The site on this oxidative damage protection protein from Gemmatimonadota posed a mixed chemical problem. Its helices offered leucine, methionine and aromatic side chains interspersed with polar ones, while the adjoining loops carried several charges, mostly positive. A binder had to cover the greasy surface without stranding polar groups away from water or a partner.

Target sequence: MEQSAEGRVSDSSTFDYRKSATVTPFECRRHPGEDRPALSAPPFKNDLGERIQRNICADCWKDWLTHQTVLMNHFGLDPRKKQSRDFLYEQLRAVLFDEGEVASVDTSQQGSIG

Starting nanobody (VHH): QVQLQESGGGLVQAGGSLRLSCAASGRTFSRYVMGWFRQAPGKEREFVAAVLPGGGITYYADSVKGRFTISRDNAKNTVFLQMNSLKPEDTAVYYCAGDKNPLHIDDEEEIEYWGKGTQVTVSS

The two are predicted to dock like this:
């Protein structure tokens, strides 16, 4: 609802309630009720990136990037290859949004070849 | 003001070596994936090499693997590209790049920081 020029003149007797009534403060889906900083920009230029920005705090995103490096090392992933990127996107959705299965990794011994 | 500044380019004969440096300023890049791209005349910019945060995991384009070595010195906020056994096909402007997300490493539209580039010319 956004006729750009008319939204300010439409109601001279009251406040513009649309501005205050439709804004929901940021809340991280993984830390409900906690005051945590949002990401300042989407981490990807697509719908997933916007979804992450709206739902995942900066702290959880930092933790995800750390976990992504663990996955890349554990599974020998090359992010330039589509199959590796697809796997990492699946894991991102599974971990951050509970959509799909989280892969098993040994987080107690990173790089445990031996 | 964040800047990436390449140096070490120049003219070299085929079979020779060069070492490129990328000095970063205005922020610490120790948590960034850092990399090198190159662009030859009339061609699109292409990925050359990248090094993940922590410095132990590296990636190389097939055309340079075994000849080029990327490394980083986080204390100096600097990334290096050692180029050995240079060929005329390696002639290009070389760009340093940095981003927080390893998934962006070969997607130049997603990369947050770019250097100004340094020319490497390999004569036969």
């Amino acid at each position: 609802m956004e006729q750009s020029a008319e939204g300010r003149v439409s109601d001279s007797s009251t406040f513009d309630y649309r501005k205050s009534a439709t804004v929901t403060p940021f809340e991280c889906r993984r830390h409900p009720g906690e005051d945590r900083p949002a990401l300042s920009a989407p981490p990807f230029k697509n719908d997933l990136g916007e979804r992450i920005q709206r739902n995942i705090c900066a702290d959880c995103w930092k933790d995800w990037l750390t976990h992504q490096t663990v996955l890349m090392n554990h599974f020998g992933l090359d992010p330039r290859k589509k199959q590796s990127r697809d796997f990492l996107y699946e894991q991102l959705r599974a971990v951050l949004f509970d959509e799909g299965e989280v892969a098993s990794v040994d987080t107690s011994q990173q790089g445990s070849i031996g | 003001q964040v800047q990436l500044q390449e140096s070490g380019g120049g003219l070299v004969q085929a079979g020779g070596s060069l070492r490129l440096s990328c000095a970063a300023s205005g922020r610490t890049f120790s948590r960034y994936v850092m990399g090198w791209f190159r662009q030859a005349p009339g061609k699109e910019r292409e990925f050359v090499a990248a090094v993940l945060p922590g410095g132990g995991i590296t990636y190389y384009a097939d055309s340079v693997k075994g000849r080029f070595t990327i490394s980083r010195d986080n204390a100096k906020n600097t990334v290096f590209l050692q180029m050995n056994s240079l060929k005329p096909e390696d002639t290009a402007v070389y760009y340093c790049a940095g981003d927080k997300n390893p998934l962006h490493i070969d997607d130049e539209e997603e990369i947050e920081y770019w250097g100004k580039g340094t020319q490497v010319t390999v004569s036969s």

Residues are numbered sequentially along each chain, not by an antibody scheme. Every structure here was predicted and every binding outcome inferred from those predictions, with nothing measured.

In the starting model, the binder's CDR3 made most of the contacts, reaching target residues from P43 to Y89, while CDR2 and nearby framework met target M72 and the loop from L77 to R80. Each step changed the template, meaning the best design so far, beginning with this nanobody.

## Step 1: N101H and E109D

With N101H and E109D together in CDR3, predicted affinity was lower. Binder N101 had rested against target L65 and hydrogen-bonded to Q68, while binder E109 had bonded to target K45 through its backbone. A bulkier histidine may have spoiled the Q68 bond, but the variant had no reliable pose, and this step could not separate the changes. Neither was kept.

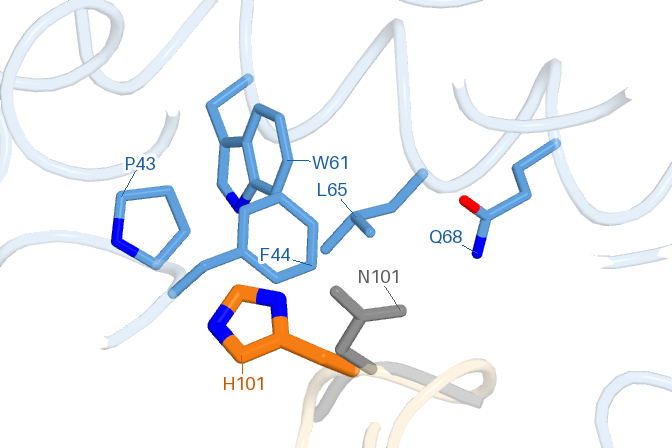
N101H laid onto the template's pose near target L65 and Q68, with the old side chain gray, the new one orange and target residues blue. Dashes in these pictures mark polar contacts in a single prediction; some don't hold up in repeat predictions, and the text doesn't count them.

## Step 2: Y59T

Y59T in CDR2 was predicted to boost binding greatly. The tyrosine had lain against target M72, D78 and P79 and bonded to the L77 backbone. Threonine instead hydrogen-bonded to D78 and touched R80. Binder L52 also gained target P79, and binder D106 formed a salt bridge with target R80, suggesting that the shorter side chain let this loop settle closer. The variant became the template.

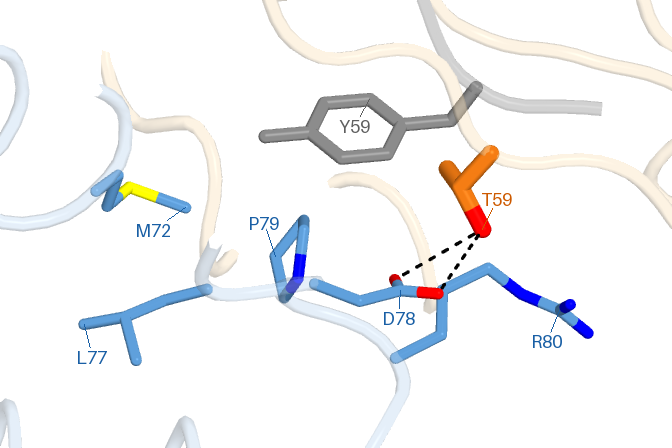
Y59T beside target M72, L77, D78, P79 and R80.

## Step 3: L52A

Computed binding went down sharply with L52A in CDR2. Leucine had covered target M72 and P79, both nonpolar. Alanine's lone methyl group probably could not span them, although no dependable pose emerged to confirm this. Leucine stayed.

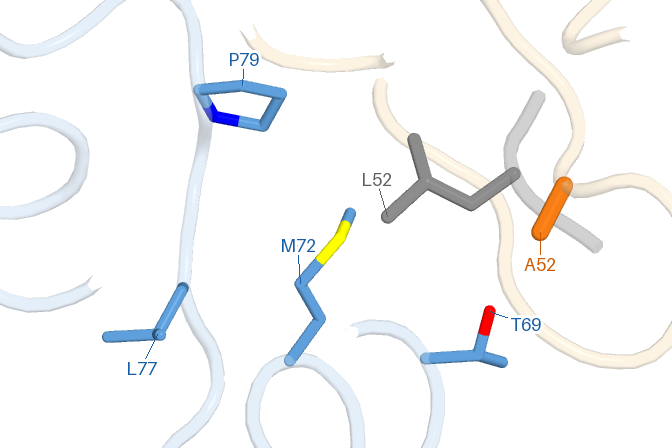
L52A near target T69, M72, L77 and P79.

## Step 4: L103F

The CDR3 change L103F was expected to hurt badly. Leucine had nestled among target F44, Q68, R85, L88 and Y89. Phenylalanine preserved the greasy character, but its broad, rigid ring may not have fitted the same space. The variant could not be placed with confidence and was dropped.

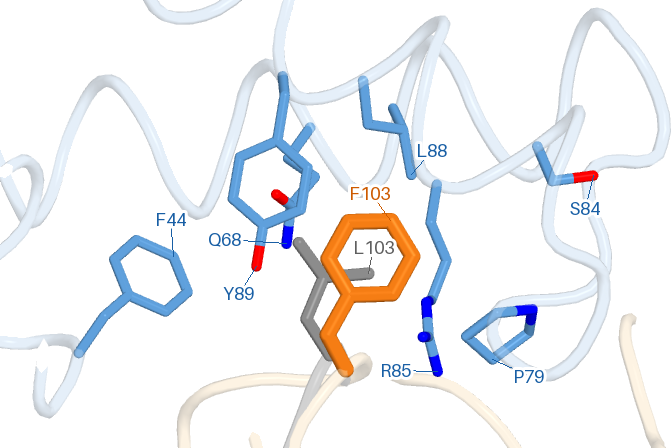
L103F laid onto the template's pose among target F44, Q68, R85, L88 and Y89.

## Step 5: L103R

L103R left predicted affinity far lower. In place of the leucine lying against target F44, L88 and Y89, arginine would have brought a charge into largely nonpolar surroundings, near the positive target R85. That cost was plausible, but the pose was uncertain. The template stood.

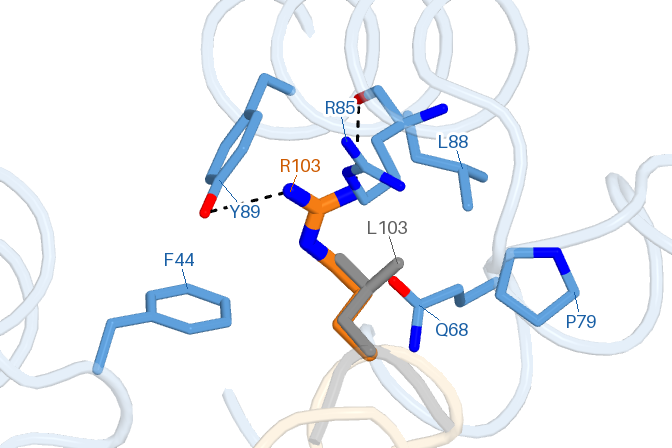
L103R among target F44, Q68, R85, L88 and Y89.

## Step 6: E109Q

Computed binding held about steady with E109Q in CDR3. Glutamate had only grazed target K45 in this template. Glutamine bonded to it through the backbone, while binder I57 lost its contact with target N73. The negative charge seemed to contribute little, and the change was not adopted.

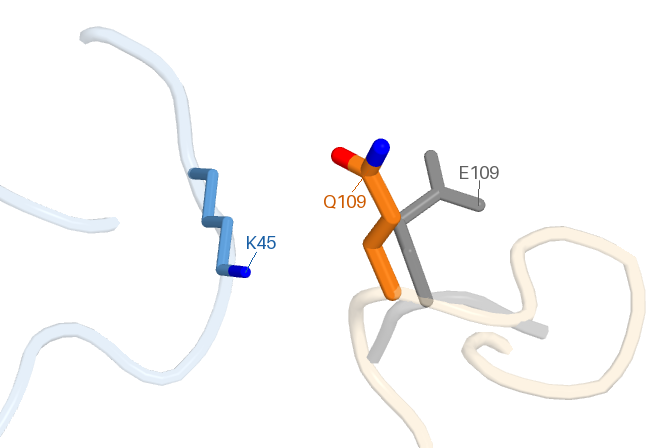
E109Q beside target K45.

## Step 7: I57H

I57H in CDR2 was expected neither to help nor to hurt. Isoleucine had leaned on target N73 and G76. Histidine retained only N73, while binder I105 gained a contact with target P79. These small shifts may have offset each other, and the template kept isoleucine.

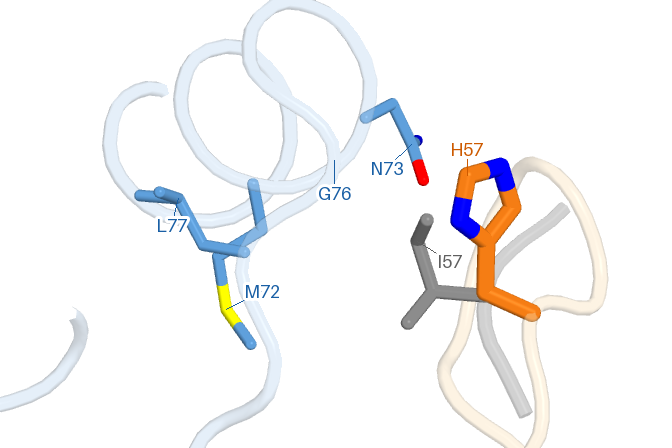
I57H near target M72, N73, G76 and L77.

## Step 8: I57S

Predicted affinity was essentially unchanged by I57S. The small, polar serine gave up isoleucine's contact with target G76 and scarcely reached N73. Losing that packing at no evident cost suggested that this position carried little of the interface. Serine was not carried forward.

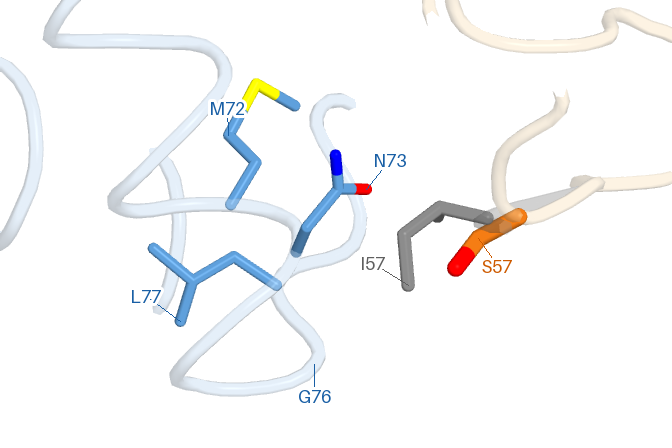
I57S near target M72, N73, G76 and L77.

## Step 9: E109D

On its own, E109D left computed binding about level and was not retained. Both acidic residues merely brushed target K45. This pointed to N101H as the likelier cause of the loss in step 1, although the template had acquired Y59T since then.

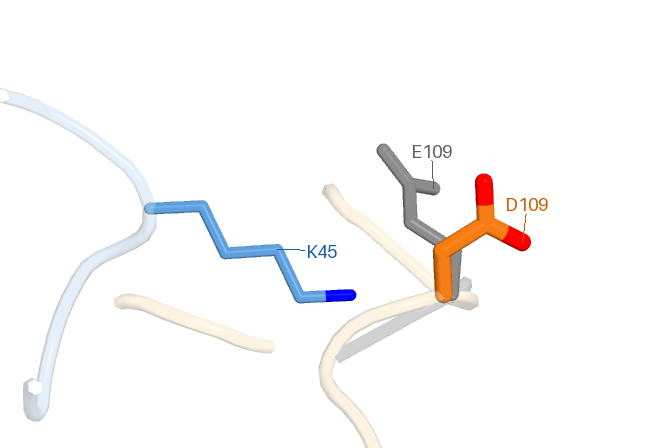
E109D beside target K45.

## Step 10: P102T and L103Q

Pairing P102T with L103Q in CDR3 was predicted to diminish binding severely. Proline had touched target M72, and leucine had occupied the pocket around target F44, L88 and Y89. Two polar replacements may have weakened this nonpolar packing, and losing proline may have loosened the loop. The pair gave no trustworthy pose and was discarded, with neither change singled out.

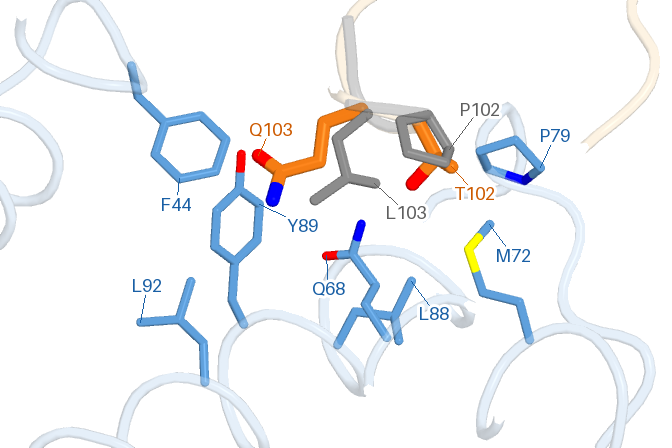
P102T and L103Q laid onto the template's pose near target F44, M72, L88 and Y89.

## Step 11: N101Y and L103I

Predicted affinity was much lower with N101Y and L103I in CDR3. Tyrosine put a large ring where asparagine had bonded to target Q68. Isoleucine, which branches closer to the backbone than leucine, offered a different shape to target F44 and Y89. Either could have upset the fit, and the modelled complex was too uncertain to say which. Both were dropped.

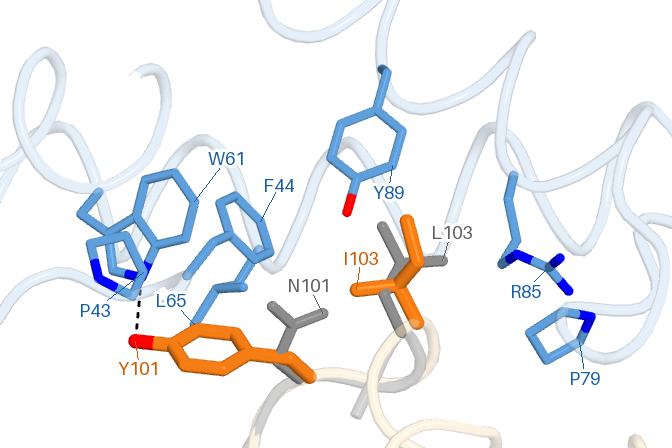
N101Y and L103I near target F44, W61, L65, R85 and Y89.

## Step 12: L52F and G56F

Together, L52F and G56F in CDR2 were expected to hurt a great deal. Leucine had fitted against target M72 and P79, whereas glycine had made no lasting contact. A ring at 52 might have crowded the target, or replacing the flexible glycine might have strained the binder's loop. No reliable pose distinguished these possibilities, and the template remained.

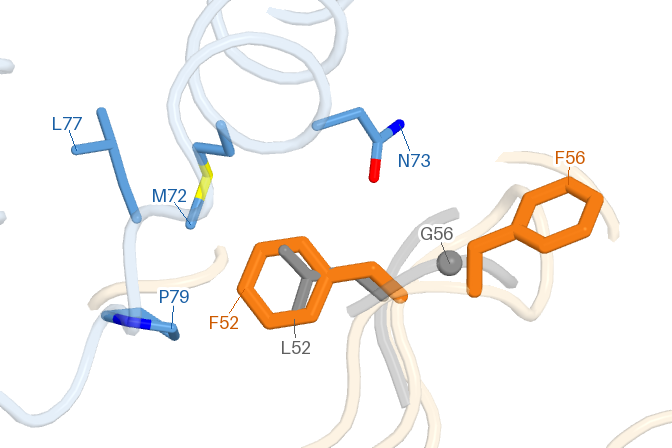
L52F and G56F laid onto the template's pose near target M72, N73, L77 and P79.

## Step 13: P102I

Computed binding went down with P102I in CDR3. Isoleucine kept proline's contact with target M72 and added P79. Binder I105 gained target P79 and R80, while binder L52 traded target P79 for T69. The added contacts did not explain the loss; perhaps proline's ring had held the loop in a useful shape. Proline stayed.

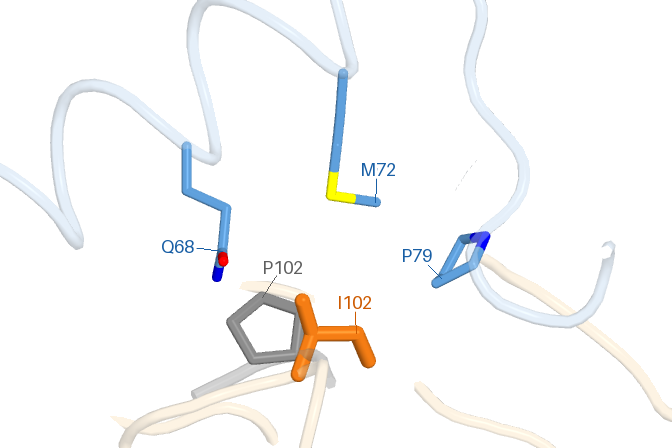
P102I beside target Q68, M72 and P79.

## Step 14: H104V

H104V in CDR3 was predicted to diminish binding greatly. Histidine had hydrogen-bonded to the backbone of target P43 and lain against F44. Valine made no persistent contact, presumably because it was shorter and lacked a polar group. A new contact between binder P53 and target T69 did not compensate, and the change was rejected.

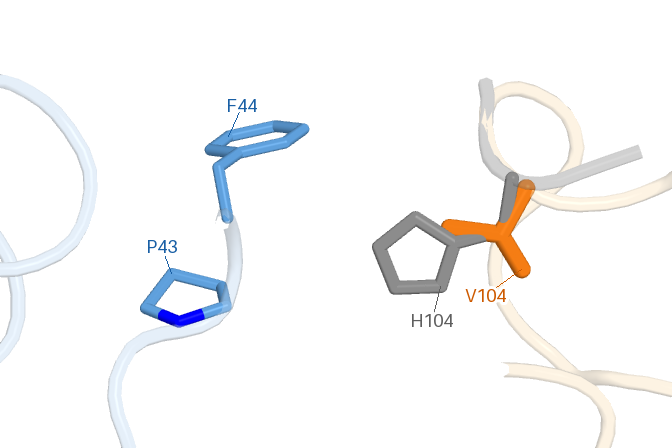
H104V beside target P43 and F44.

## Step 15: P53H

With P53H in CDR2, predicted affinity was far lower. Proline had only skimmed target T69 and N73, whereas histidine pressed against T69 and hydrogen-bonded to it. Binder E109 also gained a salt bridge with target K45. These contacts did not account for the result, which may have reflected the loss of proline's backbone restraint. The template was unchanged.

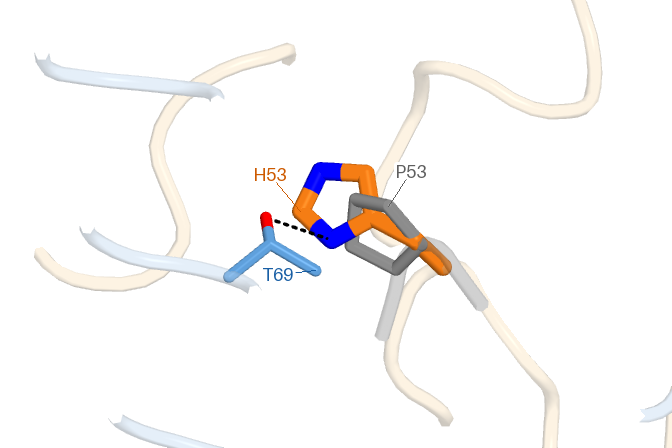
P53H beside target T69.

## Step 16: I57T and L103P

Combining I57T in CDR2 with L103P in CDR3 sent computed binding steeply down. Isoleucine had touched target N73 and G76, and leucine the pocket around target F44 and Y89; the variant had no convincing pose. Since position 57 had tolerated other changes, suspicion fell on proline, which has less reach than leucine and constrains the backbone. Neither change was kept.

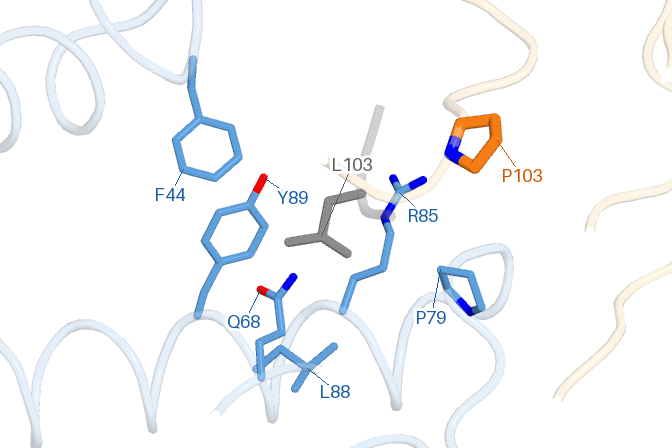
L103P laid onto the template's pose among target F44, Q68, R85, L88 and Y89.

## Step 17: I105L

Predicted affinity was higher with I105L in CDR3. Isoleucine had made only glancing contact with target P79 and R80. Leucine's backbone hydrogen-bonded to R80, and binder D106 came to rest against target R85. Moving the side chain's branch outward may have let the backbone approach more comfortably. This variant became the template.

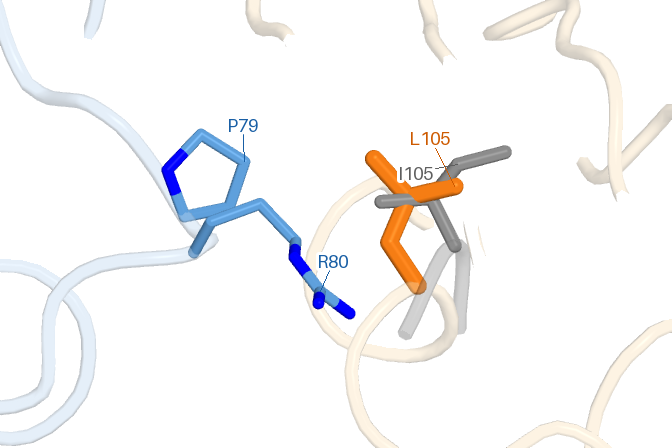
I105L beside target P79 and R80.

## Step 18: V33L and K100S

V33L in CDR1 and K100S in CDR3 were together expected to help. Neither valine nor leucine at 33 made steady contact with the target, and serine only brushed target L65, where lysine had packed. The contacts therefore did not explain the gain. Better packing within the binder or less positive charge near a basic site was possible, but neither change was tested alone. Both were kept.

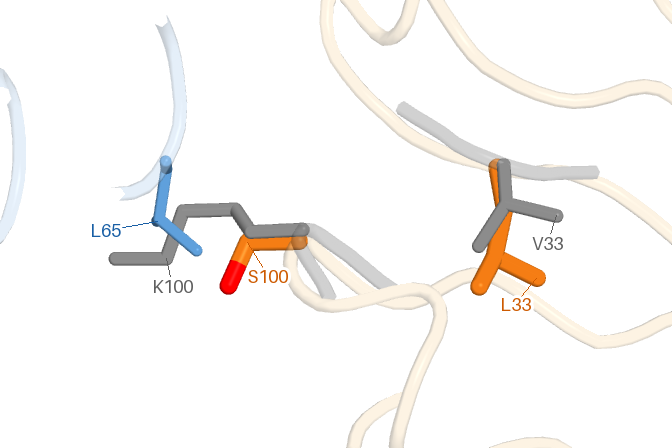
V33L and K100S with target L65.

## What the predictions favored

The best design carried V33L, Y59T, K100S and I105L. Its interface was confidently modelled, and its predicted affinity was far higher than that of the starting nanobody.

Final sequence: QVQLQESGGGLVQAGGSLRLSCAASGRTFSRYLMGWFRQAPGKEREFVAAVLPGGGITTYADSVKGRFTISRDNAKNTVFLQMNSLKPEDTAVYYCAGDSNPLHLDDEEEIEYWGKGTQVTVSS

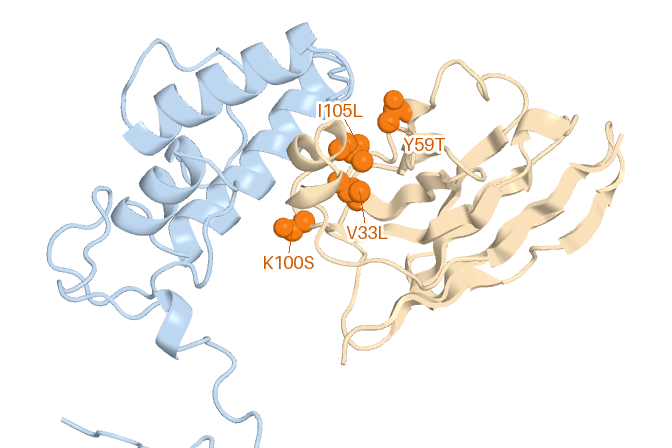
The whole final complex, with the target pale blue, the binder pale orange and the side chains that differ from the start as orange spheres.

The predictions favored a closely fitted nonpolar core, with binder L103 among target F44, L88 and Y89, and binder L52 and P102 against target M72 and P79. Beside it, they favored polar side chains with specific partners: binder H104 at the target P43 backbone and, on less direct evidence, binder N101 at target Q68.

Along the target loop from D78 to R80, the preference was for a small hydrogen-bonding threonine at binder position 59 and leucine over isoleucine at 105. The nearby contacts were less fixed: in the final model, the L105 backbone bond was no longer evident, and binder D106 formed its salt bridge with target R85. Binder positions 57 and 109 tolerated the single changes tried.

The predictions argued against shrinking binder L52, swapping H104 for a short nonpolar residue, or replacing the prolines at 53 and 102, even for extra contacts. Most consistently, they favored keeping leucine at 103, since every variant that altered its shape or polarity, alone or in a pair, had far lower predicted affinity.